# Mutating an antibody Fv against a Pseudomonas immunity protein

The target is a Pseudomonas immunity protein, or possibly one domain of it: MNHIKDIIINESIADVLTALAPISSQPRIDRLYTSYRFEALGTGELWNTYEKLIIDGVLARDERGRATKGPNWKEPDFITQEKYSLTEE

The starting binder is an antibody Fv: VH: QVQLVQSGSELKKPGASVKVSCKASEYNFTEHLMNWVKQAPGQGFEWMGWILPKFGISTYAQGFTGRFVFSLDTSVSTAYLQISSLKAEDTATYYCANEKDLYITYWGQGTTVTVSS VL: DVVMTQTPPSLPVNPGEPASISCRSSQSLGNKFEPTALHWYLQKPGQSPQLLIYKVSNRASGVPDRFSGSGSGTDFTLKISWVEAEDVGVYFCSQTYEFPLTFGGGTKLEIK

The predicted pose of the binder on its target:
Amino acid sequence: MNHIKDIIINESIADVLTALAPISSQPRIDRLYTSYRFEALGTGELWNTYEKLIIDGVLARDERGRATKGPNWKEPDFITQEKYSLTEE
Amino acid sequence: QVQLVQSGSELKKPGASVKVSCKASEYNFTEHLMNWVKQAPGQGFEWMGWILPKFGISTYAQGFTGRFVFSLDTSVSTAYLQISSLKAEDTATYYCANEKDLYITYWGQGTTVTVSS
Amino acid sequence: DVVMTQTPPSLPVNPGEPASISCRSSQSLGNKFEPTALHWYLQKPGQSPQLLIYKVSNRASGVPDRFSGSGSGTDFTLKISWVEAEDVGVYFCSQTYEFPLTFGGGTKLEIK
Repeated sequence: MNHIKDIIINESIADVLTALAPISSQPRIDRLYTSYRFEALGTGELWNTYEKLIIDGVLARDERGRATKGPNWKEPDFITQEKYSLTEE
Repeated sequence: QVQLVQSGSELKKPGASVKVSCKASEYNFTEHLMNWVKQAPGQGFEWMGWILPKFGISTYAQGFTGRFVFSLDTSVSTAYLQISSLKAEDTATYYCANEKDLYITYWGQGTTVTVSS
Repeated sequence: DVVMTQTPPSLPVNPGEPASISCRSSQSLGNKFEPTALHWYLQKPGQSPQLLIYKVSNRASGVPDRFSGSGSGTDFTLKISWVEAEDVGVYFCSQTYEFPLTFGGGTKLEIK
């Protein structure tokens, strides 16, 4: 079952980035939003939220510039509340 | 049926420029990524990057961040690939390819660019 | 970059025989949120590539059910249960999970 479309559409950009940025590249996340919620790219909201999460310590960057979990990182509610089935059949 | 129709093959000298066109039909041009893919003679496919037609936002693969420019004209549903300062290594067939749901769905017929002294 | 290793590079078959093509990725092509982003294309002689299978096992519209895809992790297979003359061409896998997008080296299917 493919839940990524629903996650992109329904969850806040901040929560999606908090969950995905440590495990997916920024170009990959850009493609997800381009495919399912492309207004977030065009308005700059995706990029601004990414930078805000870095500033707030939710995310950090490693020596190569890749996003990692920051000191204030915590798992978003849609994961902790098991809002989506994450098991593939 | 979605169609991507590319401009004809080109023979160029080193240092020249080329602009490949890719006209889309039978789908909403502005809502889908347009990918560009290179296939050198006897080689596999190499992804060059994509452009989002609605906003004109482009992403280039690392080897294509210089002499390669994606552009578009939404009034005629056409995407363009421009290659400047052509080198012999640019000899290849270039494809436009639309993307939907995070995979390439339809490919243009290809445009062969030959760079020869 | 994700390396896609495809075998065999050449696959001569008799009409009516099954065929199998392997694609191996240098890393997983998905995560707990996304289906595996592995796809198969056929480029028939003189034609542009056409989509056969998307997301490992889903047949594209108009693709005969004698084509099937399978696999998990890093190992993927395209199978043709019964090869027909119209199936000749170059088959290649593609991953769209990581940037840059990458492709397998191709398998040329020929009729013996």

Binder residues are marked heavy or light and numbered sequentially along each chain; all other residues are the target's. Every structure here, and every verdict on whether binding rises, falls or holds, is computed rather than measured.

The site centers on a target helix bearing Arg28, Asp30, Arg31, Thr34 and Phe38. The heavy chain covers the Thr34 and Phe38 end, and both chains meet Arg31. The light chain also reaches Arg28, the Ile23–Ser25 loop and a hydrophobic patch around Ala19 and Leu20. The starting design is the first lead.

## Heavy Asp101Leu + heavy Leu102Phe + light Phe33Glu + light Leu101Asp

True or false: this mutant and the starting design are predicted to bind about equally? False; the mutant is predicted to bind worse and is set aside.

It yields no reliable pose, so its contacts are unknown. In the lead, light Phe33 of CDR-L1 nestles against Ala19, Leu20, Ile23 and Ile79. A charged glutamate plausibly suits that patch poorly, though the other mutations may share the blame.

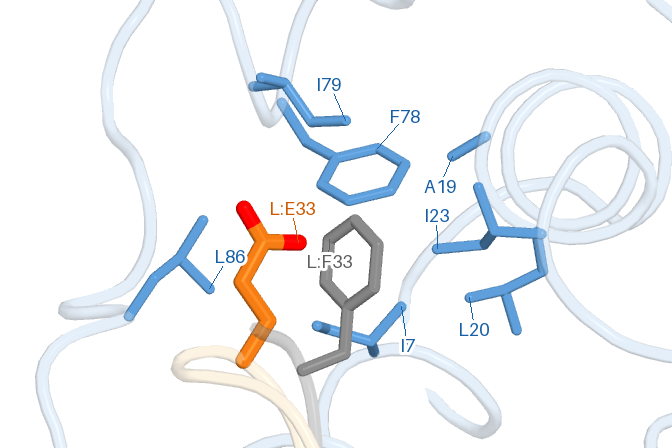
Light Phe33Glu laid onto the earlier pose near Ala19, Leu20, Ile23 and Ile79, with the old side chain gray, the new one orange and target residues blue. Here and below, any dashes link polar atoms that lie close in one sampled model; the text goes by what most predictions agree on, which may be fewer bonds.

## Heavy Leu33Ile

Would heavy Leu33Ile make predicted binding worse or better? Better, and the mutant becomes the current lead.

Both isomers rest against Thr34 from CDR-H1. Heavy Trp50 now reaches Thr34 too, while heavy Leu52 lets go of it. Isoleucine's branching may improve the local fit, but the contacts offer no clear explanation.

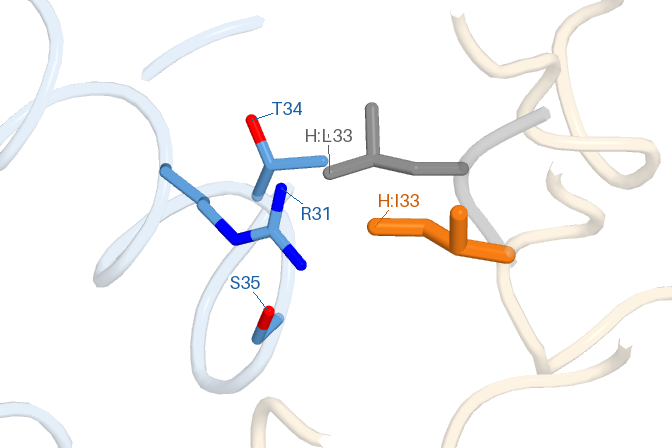
Heavy Leu33Ile beside Arg31, Thr34 and Ser35.

## Heavy Leu102Arg + light Phe99Tyr

Which is predicted to bind more tightly, this mutant or the current lead? The lead, which stays.

The mutant cannot be placed with confidence. Heavy Leu102 of CDR-H3 lies against Arg31, Ser35 and Tyr36, so an arginine there might be repelled by Arg31. Light Phe99 only grazes Pro27, and the tyrosine's share is unknown.

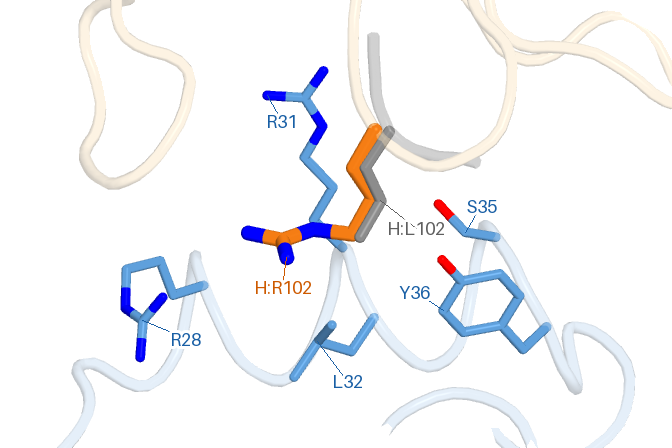
Heavy Leu102Arg among Arg31, Leu32, Ser35 and Tyr36.

## Heavy Leu52Lys + heavy Phe55Asn

Is this a worse binder than the current lead? No, it is predicted to bind far better, and both mutations carry forward.

Both old CDR-H2 side chains lean on Phe38. Heavy Asn55 keeps that contact, while heavy Lys52 forms a salt bridge with Asp30 and both touches and hydrogen-bonds to Thr34. The lysine's long reach and charged tip probably help, although the two mutations arrive together.

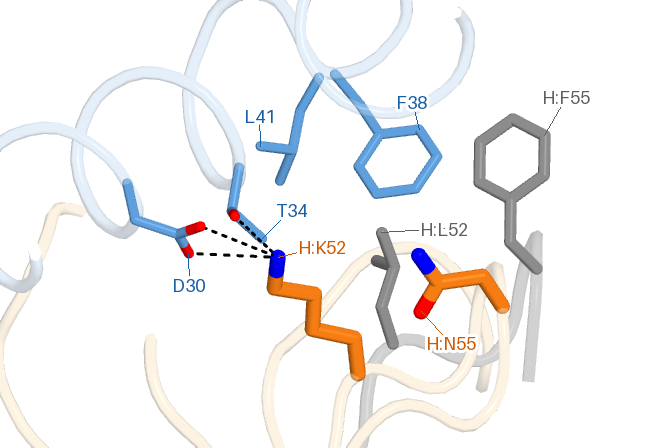
Heavy Leu52Lys + heavy Phe55Asn near Asp30, Thr34 and Phe38.

## Heavy Lys54Arg + light Phe99Asp

Is this pair bad news for predicted binding? No, it is good news, and the mutant takes the lead.

Heavy Arg54 sits against Phe38 as the lysine did. In CDR-L3, light Asp99 keeps the Pro27 contact and adds a salt bridge to Arg31, while light Thr96 loses a backbone hydrogen bond to that arginine. The new charge pair is a plausible, unisolated cause.

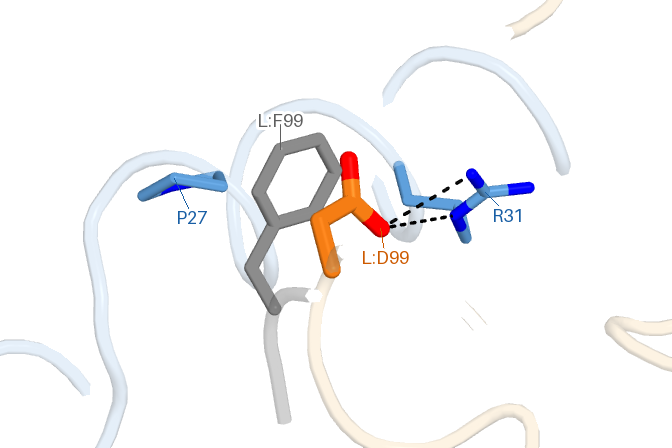
Light Phe99Asp beside Pro27 and Arg31.

## Heavy Lys52His

True or false: heavy Lys52His leaves predicted binding about the same? False; it weakens it, so the lysine stays.

Histidine touches Thr34 and Phe38 but gives up the Asp30 salt bridge and the Thr34 hydrogen bond. Since it is shorter and mostly uncharged, this single mutation suggests that the lysine's polar contacts matter here.

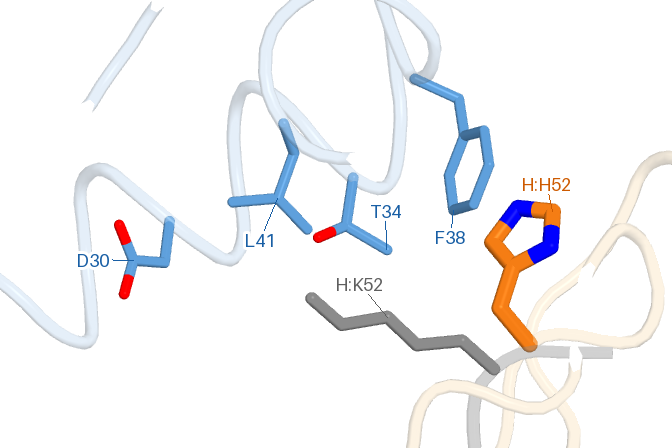
Heavy Lys52His near Asp30, Thr34 and Phe38.

## Heavy Leu102Ile + light Phe33His + light Thr96Arg + light Tyr97Phe

Would these mutations make predicted binding worse or better? Far worse, and none is kept.

Light Arg96 brings a positive charge close to Arg31, and light His33 puts a polar ring in the hydrophobic patch, losing Leu86. Either could be costly. Heavy Ile102 adds contact with Leu32, and light Phe97 stays on Arg28 while its backbone hydrogen bond moves to Arg31.

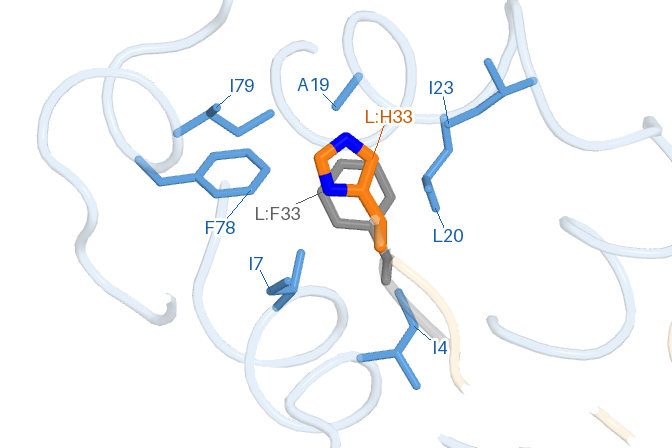
Light Phe33His among Ala19, Leu20, Ile23 and Ile79.

## Heavy Leu102Ile + light Leu101Glu

Between this mutant and the current lead, which has the tighter predicted binding? The lead, so it is retained.

Light Glu101 gains a salt bridge with Arg31, and heavy Ile102 picks up Leu32. However, light Glu98 loses its hydrogen bond to Ser25, and light Asp99 leaves Pro27. With heavy Glu99 and light Asp99 already near Arg31, another acid may crowd it.

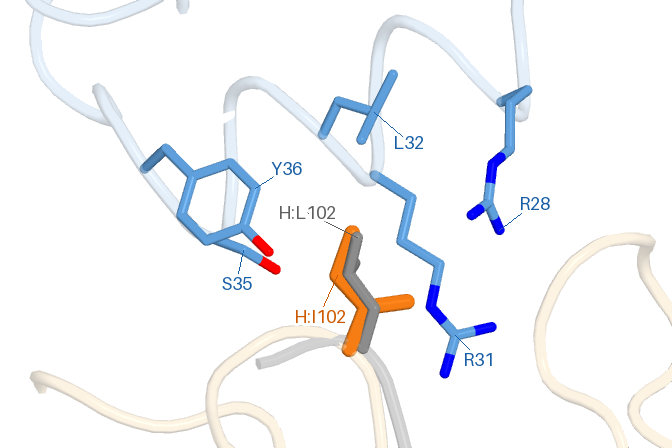
Heavy Leu102Ile beside Arg31, Leu32, Ser35 and Tyr36.

## Heavy Lys52Thr + light Glu98Leu

Is this mutant expected to bind worse than the current lead? Yes, far worse, and it is dropped.

The short heavy Thr52 only brushes Thr34 and Phe38, with no bridge to Asp30. Light Leu98 cannot replace the glutamate's hydrogen bond to Ser25 and finds no lasting contact. Losing polar anchors on both chains probably accounts for the fall.

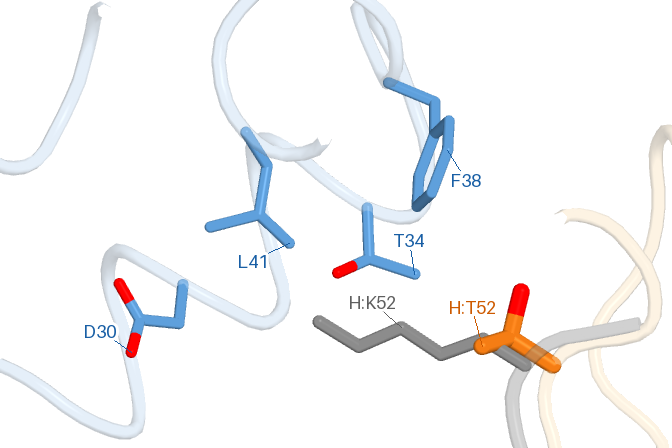
Heavy Lys52Thr near Asp30, Thr34 and Phe38.

## Heavy Trp50Tyr + light Leu101Phe

Does this pair spell trouble for predicted binding? No, it is neither good nor bad, and the lead is unchanged.

Both new rings lie against Arg31, as their predecessors did. Heavy Tyr50 loses Thr34, and CDR-L3 loses its Ser25 and Pro27 contacts, without an evident net cost.

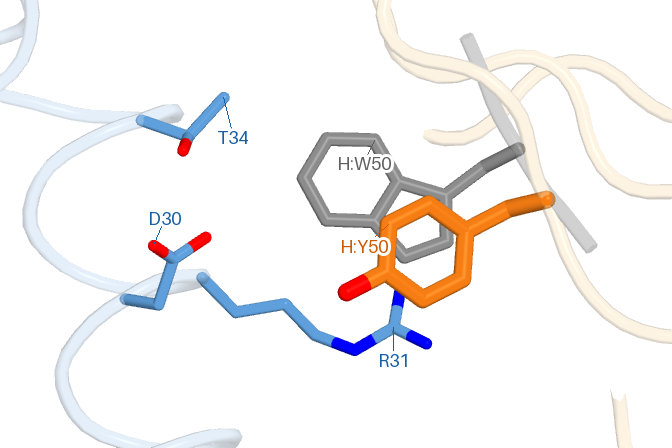
Heavy Trp50Tyr beside Asp30, Arg31 and Thr34.

## Heavy Glu99Asp + light Phe33Leu + light Ala37Glu + light Tyr97Phe

True or false: this mutant and the current lead are predicted to bind about equally? False; the mutant does better, and all four mutations carry forward.

Light Glu37 forms a salt bridge with Arg28, where alanine had no stable contact. Heavy Asp99 preserves the bridge to Arg31. Light Leu33 holds Ala19, Leu20 and Ile23 but releases Ile79 and Leu86, and light Phe97 stays against Arg28 without the backbone hydrogen bond. Nearby, light Asn31 and light Glu34 gain hydrogen bonds to the Ile23 backbone and Ser24, respectively. The added bridge is an appealing explanation, but no mutant tests it alone.

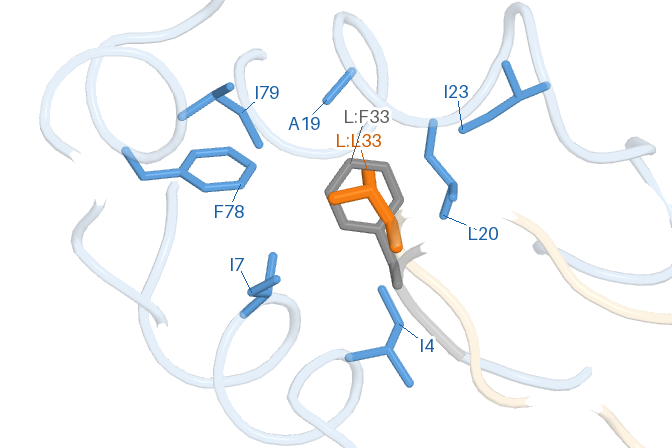
Light Phe33Leu among Ala19, Leu20, Ile23 and Ile79.

## Heavy Lys52Asp + heavy Asn55Lys + heavy Asp101Thr + light Glu34Pro

Would this set weaken or strengthen predicted binding? It would weaken it greatly, so the lead stands.

No trustworthy pose emerges. Heavy Asp52 would presumably face the like-charged Asp30, and light Pro34 cannot reproduce the glutamate's salt bridge to Arg28 or its side-chain hydrogen bonding. The individual costs cannot be separated.

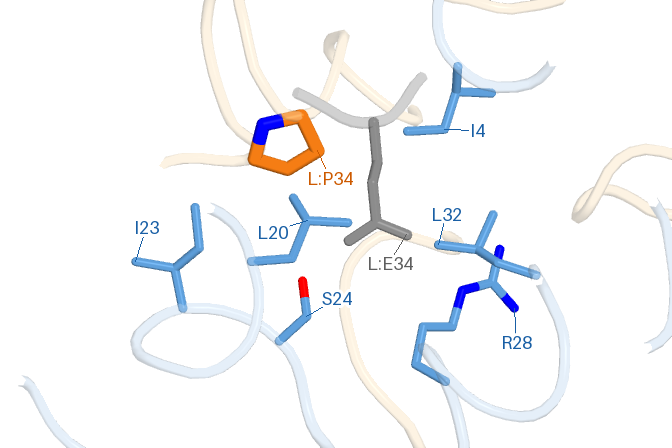
Light Glu34Pro near Ile4, Leu20, Ser24 and Arg28.

## Light Lys55Arg

Which is predicted to bind more tightly, the light Lys55Arg mutant or the current lead? Neither; they look equivalent, and the lysine stays.

This CDR-L2 position lies at the rim. Lysine skims Asn2 and arginine skims Tyr36, so a swap that preserves charge probably has little to alter.

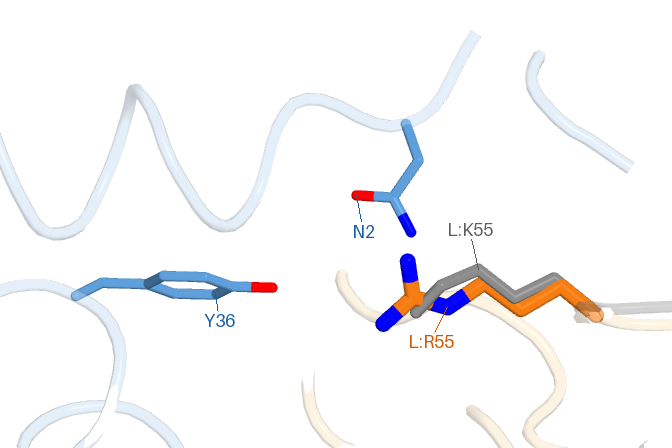
Light Lys55Arg near Asn2 and Tyr36.

## Heavy Asp101Tyr + heavy Leu102Thr + light Asp99Glu + light Leu101Phe

Is this a poorer binder than the current lead? Yes, by prediction, and it is not kept.

Heavy Tyr101 gains contact with Tyr36 and a backbone hydrogen bond to Ser35. Light Glu99 stays on Pro27, and light Phe101 settles against Arg31. Heavy Thr102, however, trades leucine's packing against Arg31, Leu32 and Ser35 for a backbone hydrogen bond to Arg31, a loss that may outweigh the gains.

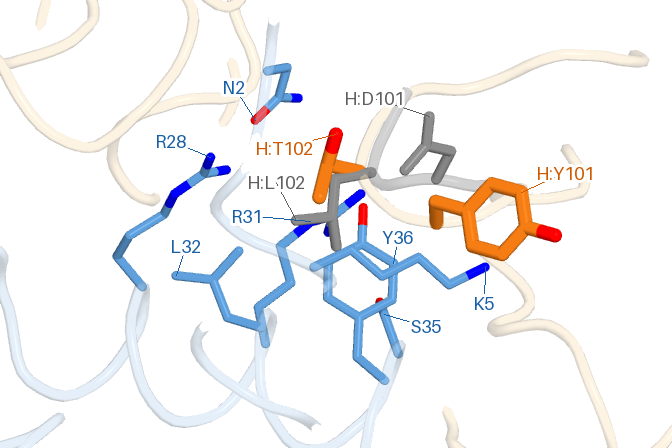
Heavy Leu102Thr + heavy Asp101Tyr near Arg31, Leu32, Ser35 and Tyr36.

## Heavy Leu102Ile + light Asn31Tyr

Is this pair bad news for predicted binding? Yes, and the lead remains.

Heavy Ile102 adds Tyr36 to its contacts. Light Tyr31 still touches Ile23 but loses the hydrogen bond to its backbone, and light Leu33 shifts from Ala19 and Ile23 toward Ile79. A disturbed CDR-L1 may be responsible, though heavy Ile102 appears only in mutants that lose ground.

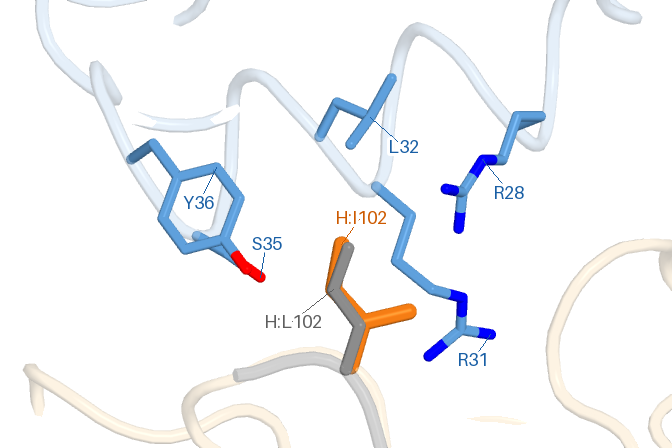
Heavy Leu102Ile among Arg31, Leu32, Ser35 and Tyr36.

## Heavy Trp50Tyr + heavy Lys52Gln + heavy Arg54Val + heavy Asn55Leu

True or false: this mutant and the current lead are predicted to bind about equally? True, and the lead keeps its place.

Heavy Gln52 forfeits the Asp30 bridge and the Thr34 hydrogen bond. It joins heavy Val54 and heavy Leu55 around Phe38, while heavy Leu55 also reaches Gly42 and heavy Tyr50 rests on Arg31. The broader packing may compensate, so the lysine appears replaceable when its neighbors change too.

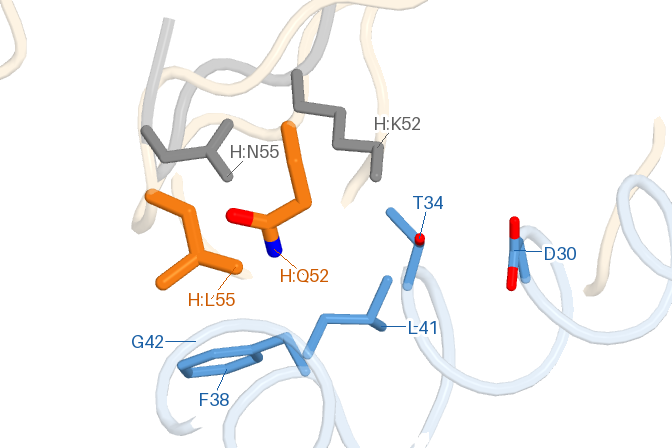
Heavy Lys52Gln + heavy Asn55Leu near Asp30, Thr34, Phe38 and Gly42.

## Heavy Asp101Tyr + heavy Leu102His + light Asn31Arg + light Leu33Trp

Would predicted binding be worse or better with these mutations? Far worse, and all are discarded.

The mutant has no dependable pose. Light Trp33 may be too bulky for the Leu20 patch, light Arg31 replaces a hydrogen-bonding asparagine, and heavy His102 puts a polar ring where leucine packed. Any of these could contribute.

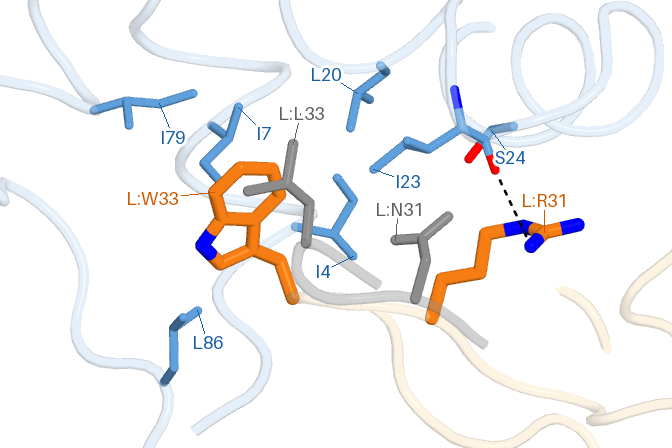
Light Leu33Trp + light Asn31Arg near Leu20, Ile23, Ser24 and Ile79.

## Heavy Asn55Thr + light Asp99Ala

Which has the tighter predicted binding, this mutant or the current lead? The lead, which is kept.

Heavy Thr55 preserves the Phe38 contact, whereas light Ala99 loses Pro27. The aspartate no longer bridges to Arg31 in the lead, but removing a negative charge near this basic surface may still hurt.

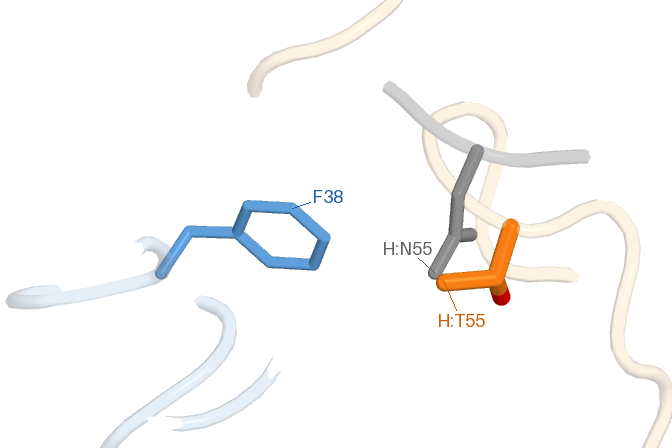
Heavy Asn55Thr beside Phe38.

## The resulting design

The best design overall is the lead that introduced light Glu37: VH: QVQLVQSGSELKKPGASVKVSCKASEYNFTEHIMNWVKQAPGQGFEWMGWIKPRNGISTYAQGFTGRFVFSLDTSVSTAYLQISSLKAEDTATYYCANDKDLYITYWGQGTTVTVSS VL: DVVMTQTPPSLPVNPGEPASISCRSSQSLGNKLEPTELHWYLQKPGQSPQLLIYKVSNRASGVPDRFSGSGSGTDFTLKISWVEAEDVGVYFCSQTFEDPLTFGGGTKLEIK

It carries heavy Leu33Ile + Leu52Lys + Lys54Arg + Phe55Asn + Glu99Asp and light Phe33Leu + Ala37Glu + Tyr97Phe + Phe99Asp. It is predicted to bind far better than the start, through a confidently modeled interface that also pairs light Lys32 with Glu75.

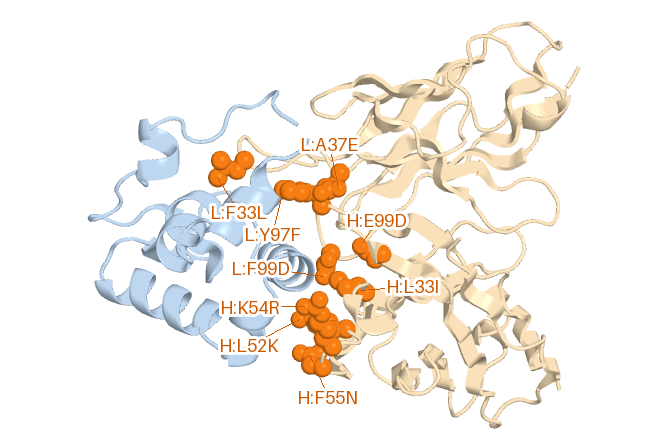
The whole final complex, with the target pale blue, the binder pale orange and side chains that differ from the start as orange spheres.

## What this target wants

The predictions favor well-placed complementary charges: acids at light 34 and light 37 for Arg28, an acid at heavy 99 for Arg31, and lysine at heavy 52 for Asp30 and Thr34. Glutamine at heavy 52 holds level only alongside other CDR-H2 mutations that add packing.

They also favor isoleucine at heavy 33 against Thr34, leucine at heavy 102 against the helix, and a moderately sized hydrophobic residue at light 33 for Ala19, Leu20 and Ile23. Light Asn31 and light Glu98 supply hydrogen bonds to the Ile23–Ser25 loop, and aspartate is preferred at light 99, beside Pro27.

They disfavor new positive charge beside Arg31, an acid at light 101, histidine, threonine or aspartate at heavy 52, and polar or oversized residues at light 33. Every mutant that replaces heavy Leu102 also fares worse. Most of these preferences come from combined mutations, so they remain inferences about individual positions.